A binder for this site on a PqqD family protein from Brevundimonas has to cover hydrophobic side chains on a helical surface while accommodating the aspartates, serines and arginines around them. Burying nonpolar surface generally pays, but a polar group stripped of water needs a new partner.

The target sequence is: MGHQRFQDEDQIVAARGLLTTRVDGEVMAMSIDRGACYGLDPIGSRIWELLETPITVGDLVARLTREYEVDAAVCRTDVCALLSSMESEGMILRV

The starting binder is an antibody Fv: VH: QVQLVQSGAEVKKPGSSVKVSCKASGGTSSRYAIHWVRQAPGQGLEWMGEIDMYDGRTDYNQRFKGRVTITADESTSTAYMELSSLRSEDTAVYYCAREKFLKFSLALLIWGQGTLVTVSS VL: DIVMTQTPLSLSVTPGQPASISCRSSQSLKRLIGPSALHWYLQKPGQSPQLLIYEVSNRFSGVPDRFSGSGSGTDFTLKISRVEAEDVGVYYCMQVRFLPLTFGQGTKLEIK

All structures and binding changes described here come from computational prediction, and none from laboratory measurement. Residues are numbered sequentially along each chain, without an antibody numbering scheme.

In the starting model, heavy-chain CDR3 reaches from target His3 and Arg5 to the helix bearing Leu82 and Ser85, while light-chain CDR1 lies against target Asp41, Ile43 and Asp78. Each candidate is made from the current lead, initially this design, and compared with it.

The first candidate has aspartate in place of Tyr32, arginine in place of Glu99 and serine in place of Phe101, all in the heavy chain, and is computed to be strongly unfavorable. Glu99 ordinarily forms a salt bridge with target Arg5, while Phe101 rests against target His3, Arg5, Ala81, Ser84 and Ser85. Charge reversal and loss of the ring are both plausible costs, but no reliable complex emerges.

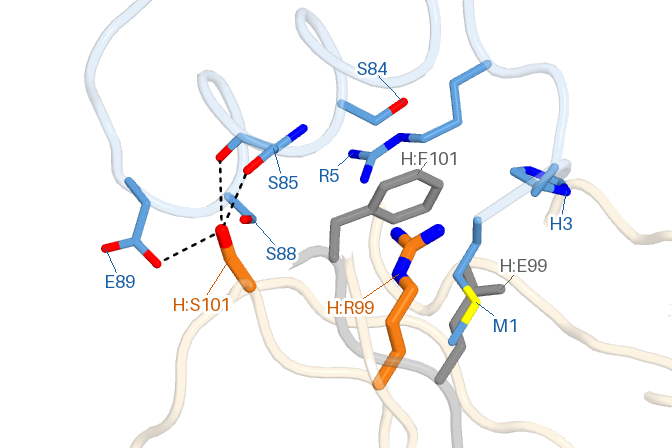
Heavy-chain serine in place of Phe101 and arginine in place of Glu99 are shown near target His3, Arg5 and Ser85, with old side chains gray, new ones orange and target residues blue. The close-ups each come from a single predicted structure, whose polar contacts are dashed; the description keeps to bonds found in a majority of the models.

Heavy-chain glycine in place of Arg31, leucine in place of Phe101 and asparagine in place of Phe104 together underperform in silico. In the current lead, the Arg31 backbone hydrogen-bonds to target Arg5, and Phe104 leans on target Leu82. The candidate's placement is uncertain, though removing both rings probably thins its cover of the helix.

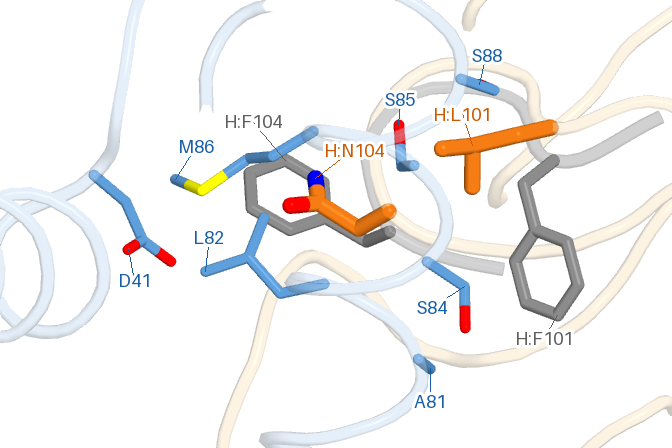
Heavy-chain leucine in place of Phe101 and asparagine in place of Phe104 are overlaid on the earlier pose beside target Leu82, Ser84 and Ser85.

Tyrosine in place of light-chain Phe98 is predicted to be harmless, with no gain. Neither ring keeps steady contact with the target, so the added hydroxyl apparently has little to do. Heavy-chain Glu50 loses its hydrogen bond to target His3 without evident cost, and the edit is not kept.

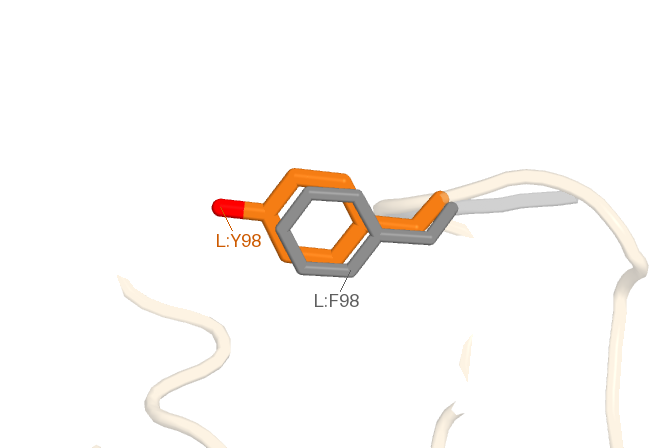
Tyrosine in place of light-chain Phe98 is shown with no target residue near enough to draw.

Combining heavy-chain glutamine in place of Glu99 and glycine in place of Leu106 with tyrosine in place of light-chain Leu32 is predicted to be very harmful. Glutamine removes the charge facing target Arg5, and tyrosine may crowd the space that Leu32 fills among target Ile43, Val70, Cys75 and Asp78. Leu106 has no steady contact to lose. Without a dependable structure, these explanations remain tentative.

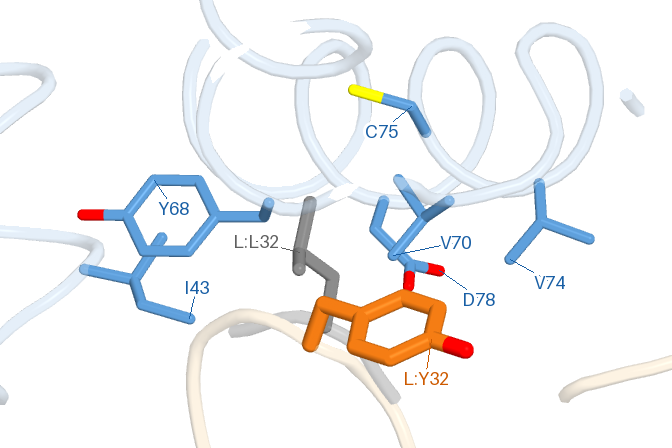
Tyrosine in place of light-chain Leu32 is superimposed on the earlier pose among target Ile43, Val70, Cys75 and Asp78.

With heavy-chain glutamate in place of Arg31 and tyrosine in place of Ala33, plus tyrosine in place of light-chain Ile33, the next candidate underperforms badly in silico. Ile33 normally nestles among target Ile43, Ile47, Asp78, Val79 and Leu82, while Ala33 grazes target His3. Either tyrosine could be too bulky, but the candidate cannot be placed confidently.

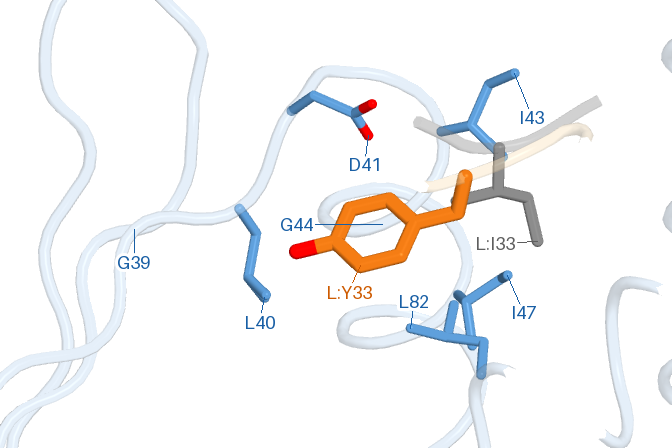
Tyrosine in place of light-chain Ile33 appears with target Asp41, Ile43, Ile47 and Leu82.

Isoleucine in place of heavy-chain Ser105 is computed to be neutral. Serine has no lasting contact, and isoleucine only brushes target Ala81 and Ser85, probably burying too little to matter. Heavy-chain Glu50 also loses its hydrogen bond to target His3, and light-chain Arg31 its packing against target Asp78. The current lead stands.

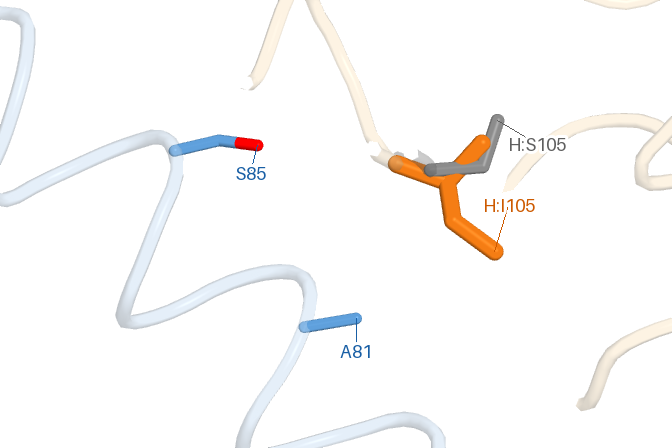
Isoleucine in place of heavy-chain Ser105 is drawn beside target Ala81 and Ser85.

Heavy-chain phenylalanine in place of Ser29, glycine in place of Ala33 and serine in place of Lys103 are together predicted to be harmless, and are not carried forward. Position 29 stays off the target, and glycine skims target Arg5. Position 103 still hydrogen-bonds to target Ser85 through its backbone, which may explain the tolerance. Target Arg5 trades its bond with the heavy-chain Arg31 backbone for a salt bridge with heavy-chain Asp52.

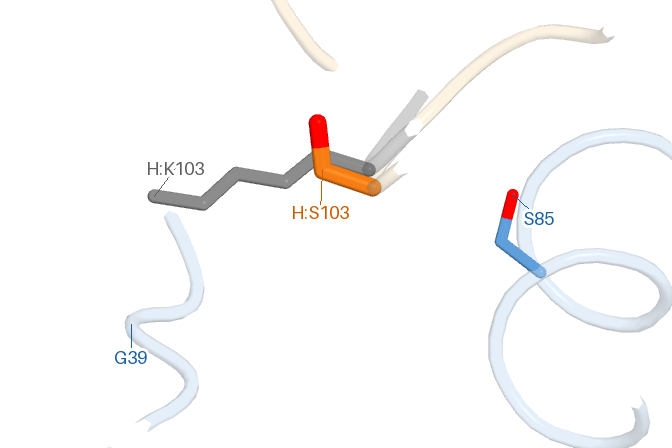
Serine in place of heavy-chain Lys103 appears with target Gly39 and Ser85.

Tryptophan in place of heavy-chain Arg31 is computed to be unfavorable. The arginine sits near the like charges of target Arg5 and Arg94, yet it also packs against Arg5 and bonds to it through the backbone. Tryptophan leaves the binding mode unresolved, suggesting that a bulky ring costs more than any relief from repulsion repays.

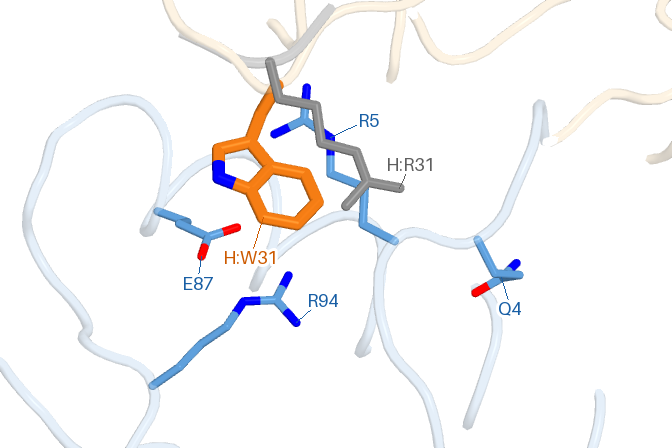
Tryptophan in place of heavy-chain Arg31 is shown near target Arg5, Glu87 and Arg94.

A light-chain candidate with isoleucine in place of Leu32, glutamine in place of Ile33 and tryptophan in place of Arg97 underperforms by a wide margin in silico. It alters both residues lying against target Ile43 and removes the charge that pairs with target Asp78. Any of these could contribute, and no trustworthy pose is available to distinguish them.

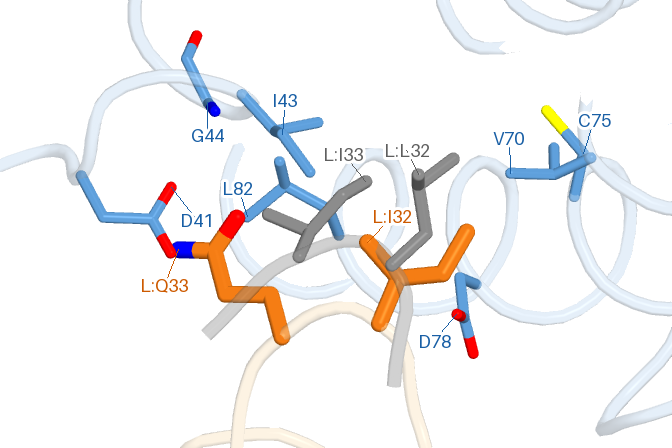
Light-chain isoleucine in place of Leu32 and glutamine in place of Ile33 appear with target Asp41, Ile43, Asp78 and Leu82.

Valine in place of heavy-chain Phe101 is predicted to be harmful. Valine is still hydrophobic, but probably too short to span target Arg5 and the helix around Ser84 as the ring does, and the modelled complex becomes uncertain. This single edit shows that Phe101 matters independently of the edits that accompany it earlier.

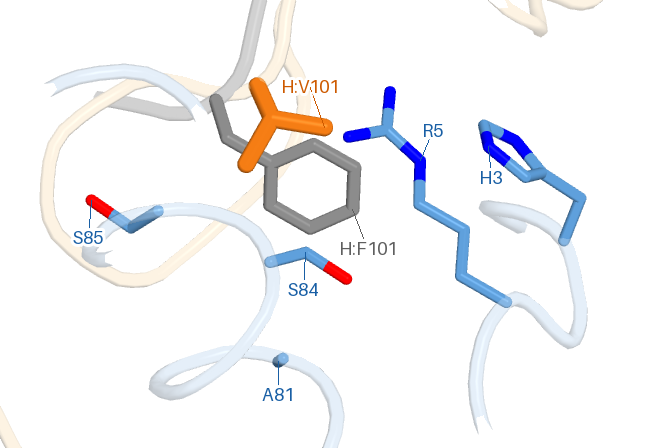
Valine in place of heavy-chain Phe101 is drawn with target His3, Arg5, Ala81, Ser84 and Ser85.

Heavy-chain glutamine in place of Glu50, valine in place of Lys103 and threonine in place of Leu106 are jointly computed to be unfavorable. Glutamine neutralizes a partner of target His3, and the branched valine might disturb the backbone that bonds to target Ser85. No convincing arrangement emerges, so the cause stays open.

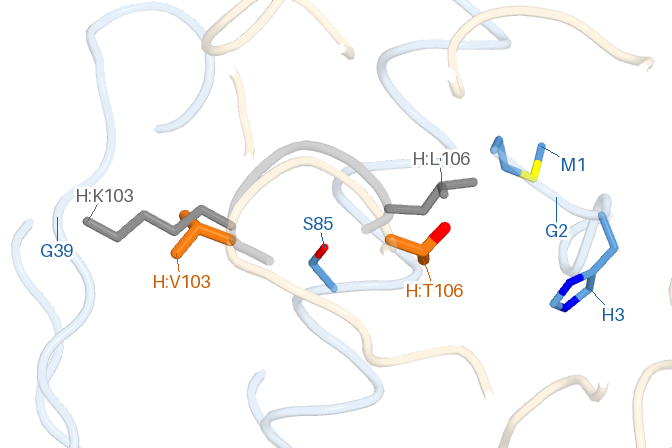
Heavy-chain valine in place of Lys103 and threonine in place of Leu106 appear near target Met1, His3 and Ser85.

Heavy-chain asparagine in place of Tyr54 and arginine in place of Asp55, with threonine in place of light-chain Ile33, are predicted to be helpful, and all three enter the current lead. Where isoleucine offers only packing, threonine hydrogen-bonds to target Asp41 and the Gly44 backbone while still touching Ile43. Position 54 remains out of contact, and Arg55 approaches the like charge of target Arg94, so threonine seems the likeliest contributor, though this candidate does not isolate it. The gain comes even as light-chain Leu32 leaves target Val70 and Cys75, and heavy-chain Arg31 loses its bond to target Arg5.

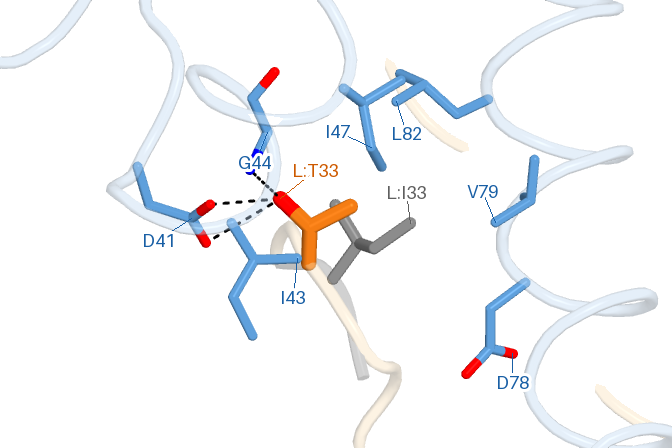
Threonine in place of light-chain Ile33 is shown among target Asp41, Ile43, Gly44 and Leu82.

Adding heavy-chain aspartate in place of Ala33, serine in place of Lys103 and threonine in place of Leu106 gives a candidate that underperforms in silico. Aspartate finds no steady partner, position 103 loses its backbone bonds to target Tyr38 and Ser85, and position 106 exchanges packing against target His3 for a faint touch on Met1. Heavy-chain Glu50, Glu99 and Phe101 also lose interactions with His3. Since serine at 103 is tolerated earlier, its companions or the changed background may be responsible.

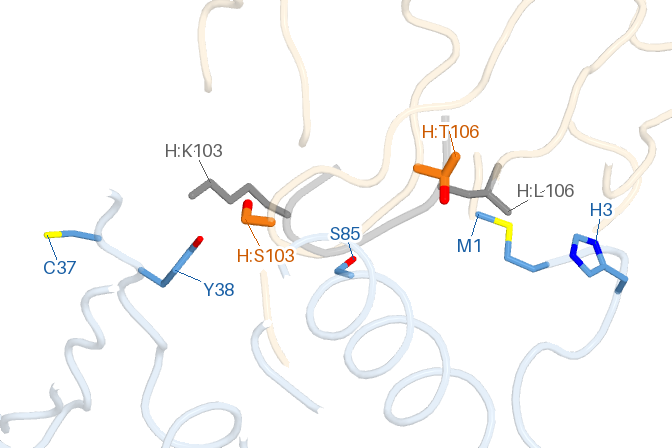
Heavy-chain serine in place of Lys103 and threonine in place of Leu106 are drawn with target Met1, His3, Tyr38 and Ser85.

Leucine in place of heavy-chain Ala33 outperforms the current lead in silico and is kept. Alanine only grazes target His3 and Arg5, whereas leucine settles against Arg5, whose long side chain offers surface for packing as well as charge. Light-chain Phe98 also gains contact with target Thr77. Heavy-chain Glu50, Glu99 and Phe101 again lose their His3 interactions, which therefore look dispensable.

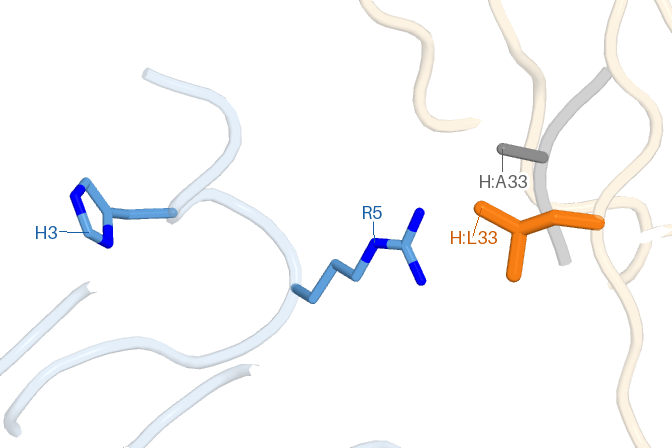
Leucine in place of heavy-chain Ala33 appears beside target His3 and Arg5.

Phenylalanine in place of light-chain Leu99 is computed to be favorable and joins the current lead. Leucine contacts target Met1, while phenylalanine lies against target His3, plausibly because a flat ring complements the imidazole. Heavy-chain Phe104 also gains packing against target Tyr38.

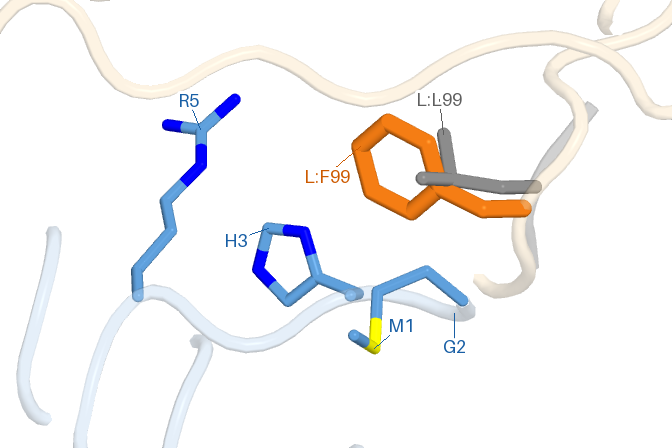
Phenylalanine in place of light-chain Leu99 is shown with target Met1, Gly2, His3 and Arg5.

Valine in place of light-chain Thr33 is predicted to be very harmful, so threonine stays. Valine has nearly the same shape and still contacts target Ile43 and Leu82, but the hydrogen bonds to target Asp41 and the Gly44 backbone disappear. Exchanging just a hydroxyl for a methyl gives good grounds to infer that these bonds matter in the current lead.

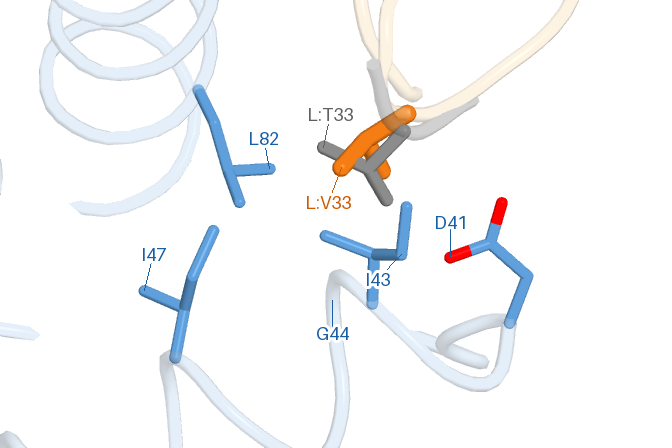
Valine in place of light-chain Thr33 is drawn among target Asp41, Ile43, Gly44 and Leu82.

The best design overall carries heavy-chain Leu33, Asn54 and Arg55 with light-chain Thr33 and Phe99. It far outperforms the starting design in silico, and its interface is predicted with moderate confidence.

Its sequence is: VH: QVQLVQSGAEVKKPGSSVKVSCKASGGTSSRYLIHWVRQAPGQGLEWMGEIDMNRGRTDYNQRFKGRVTITADESTSTAYMELSSLRSEDTAVYYCAREKFLKFSLALLIWGQGTLVTVSS VL: DIVMTQTPLSLSVTPGQPASISCRSSQSLKRLTGPSALHWYLQKPGQSPQLLIYEVSNRFSGVPDRFSGSGSGTDFTLKISRVEAEDVGVYYCMQVRFFPLTFGQGTKLEIK

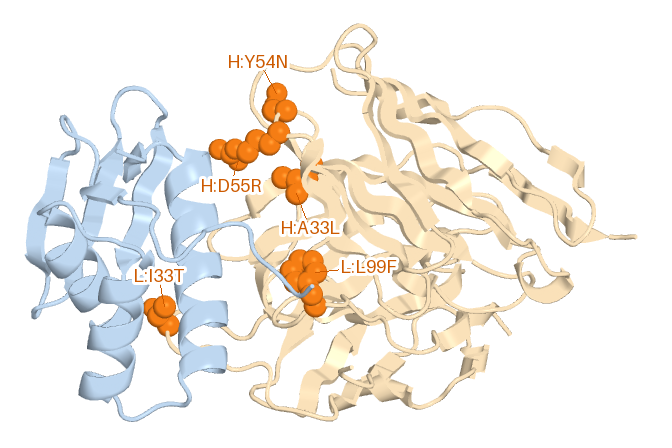
The whole final complex has the target in pale blue and the binder in pale orange, with side chains that differ from the start as orange spheres.

Against this target, the predictions favor hydrophobic cover combined with well-placed polar partners. Light-chain position 33 does best with threonine, which touches target Ile43 and Leu82 while bonding to Asp41 and Gly44. Light-chain Leu32 and Arg97 supply packing and a salt bridge at target Asp78, although neither is tested alone. Aromatic rings are favored at heavy-chain 101, against target Ser84, Ser85 and Ser88, and at light-chain 99, against target His3, while heavy-chain Phe104 covers target Tyr38, Leu40 and Leu82. Around target Arg5, the preferred arrangement is leucine at heavy-chain 33 with the acidic heavy-chain Glu50 and Glu99 forming salt bridges.

The clearest things to avoid are valine at light-chain 33, a smaller side chain at heavy-chain 101 and tryptophan at heavy-chain 31. Combined edits also caution against removing the charges that pair with target Arg5 and Asp78, and enlarging side chains that scarcely reach the target, as at heavy-chain 105, is not by itself expected to improve binding.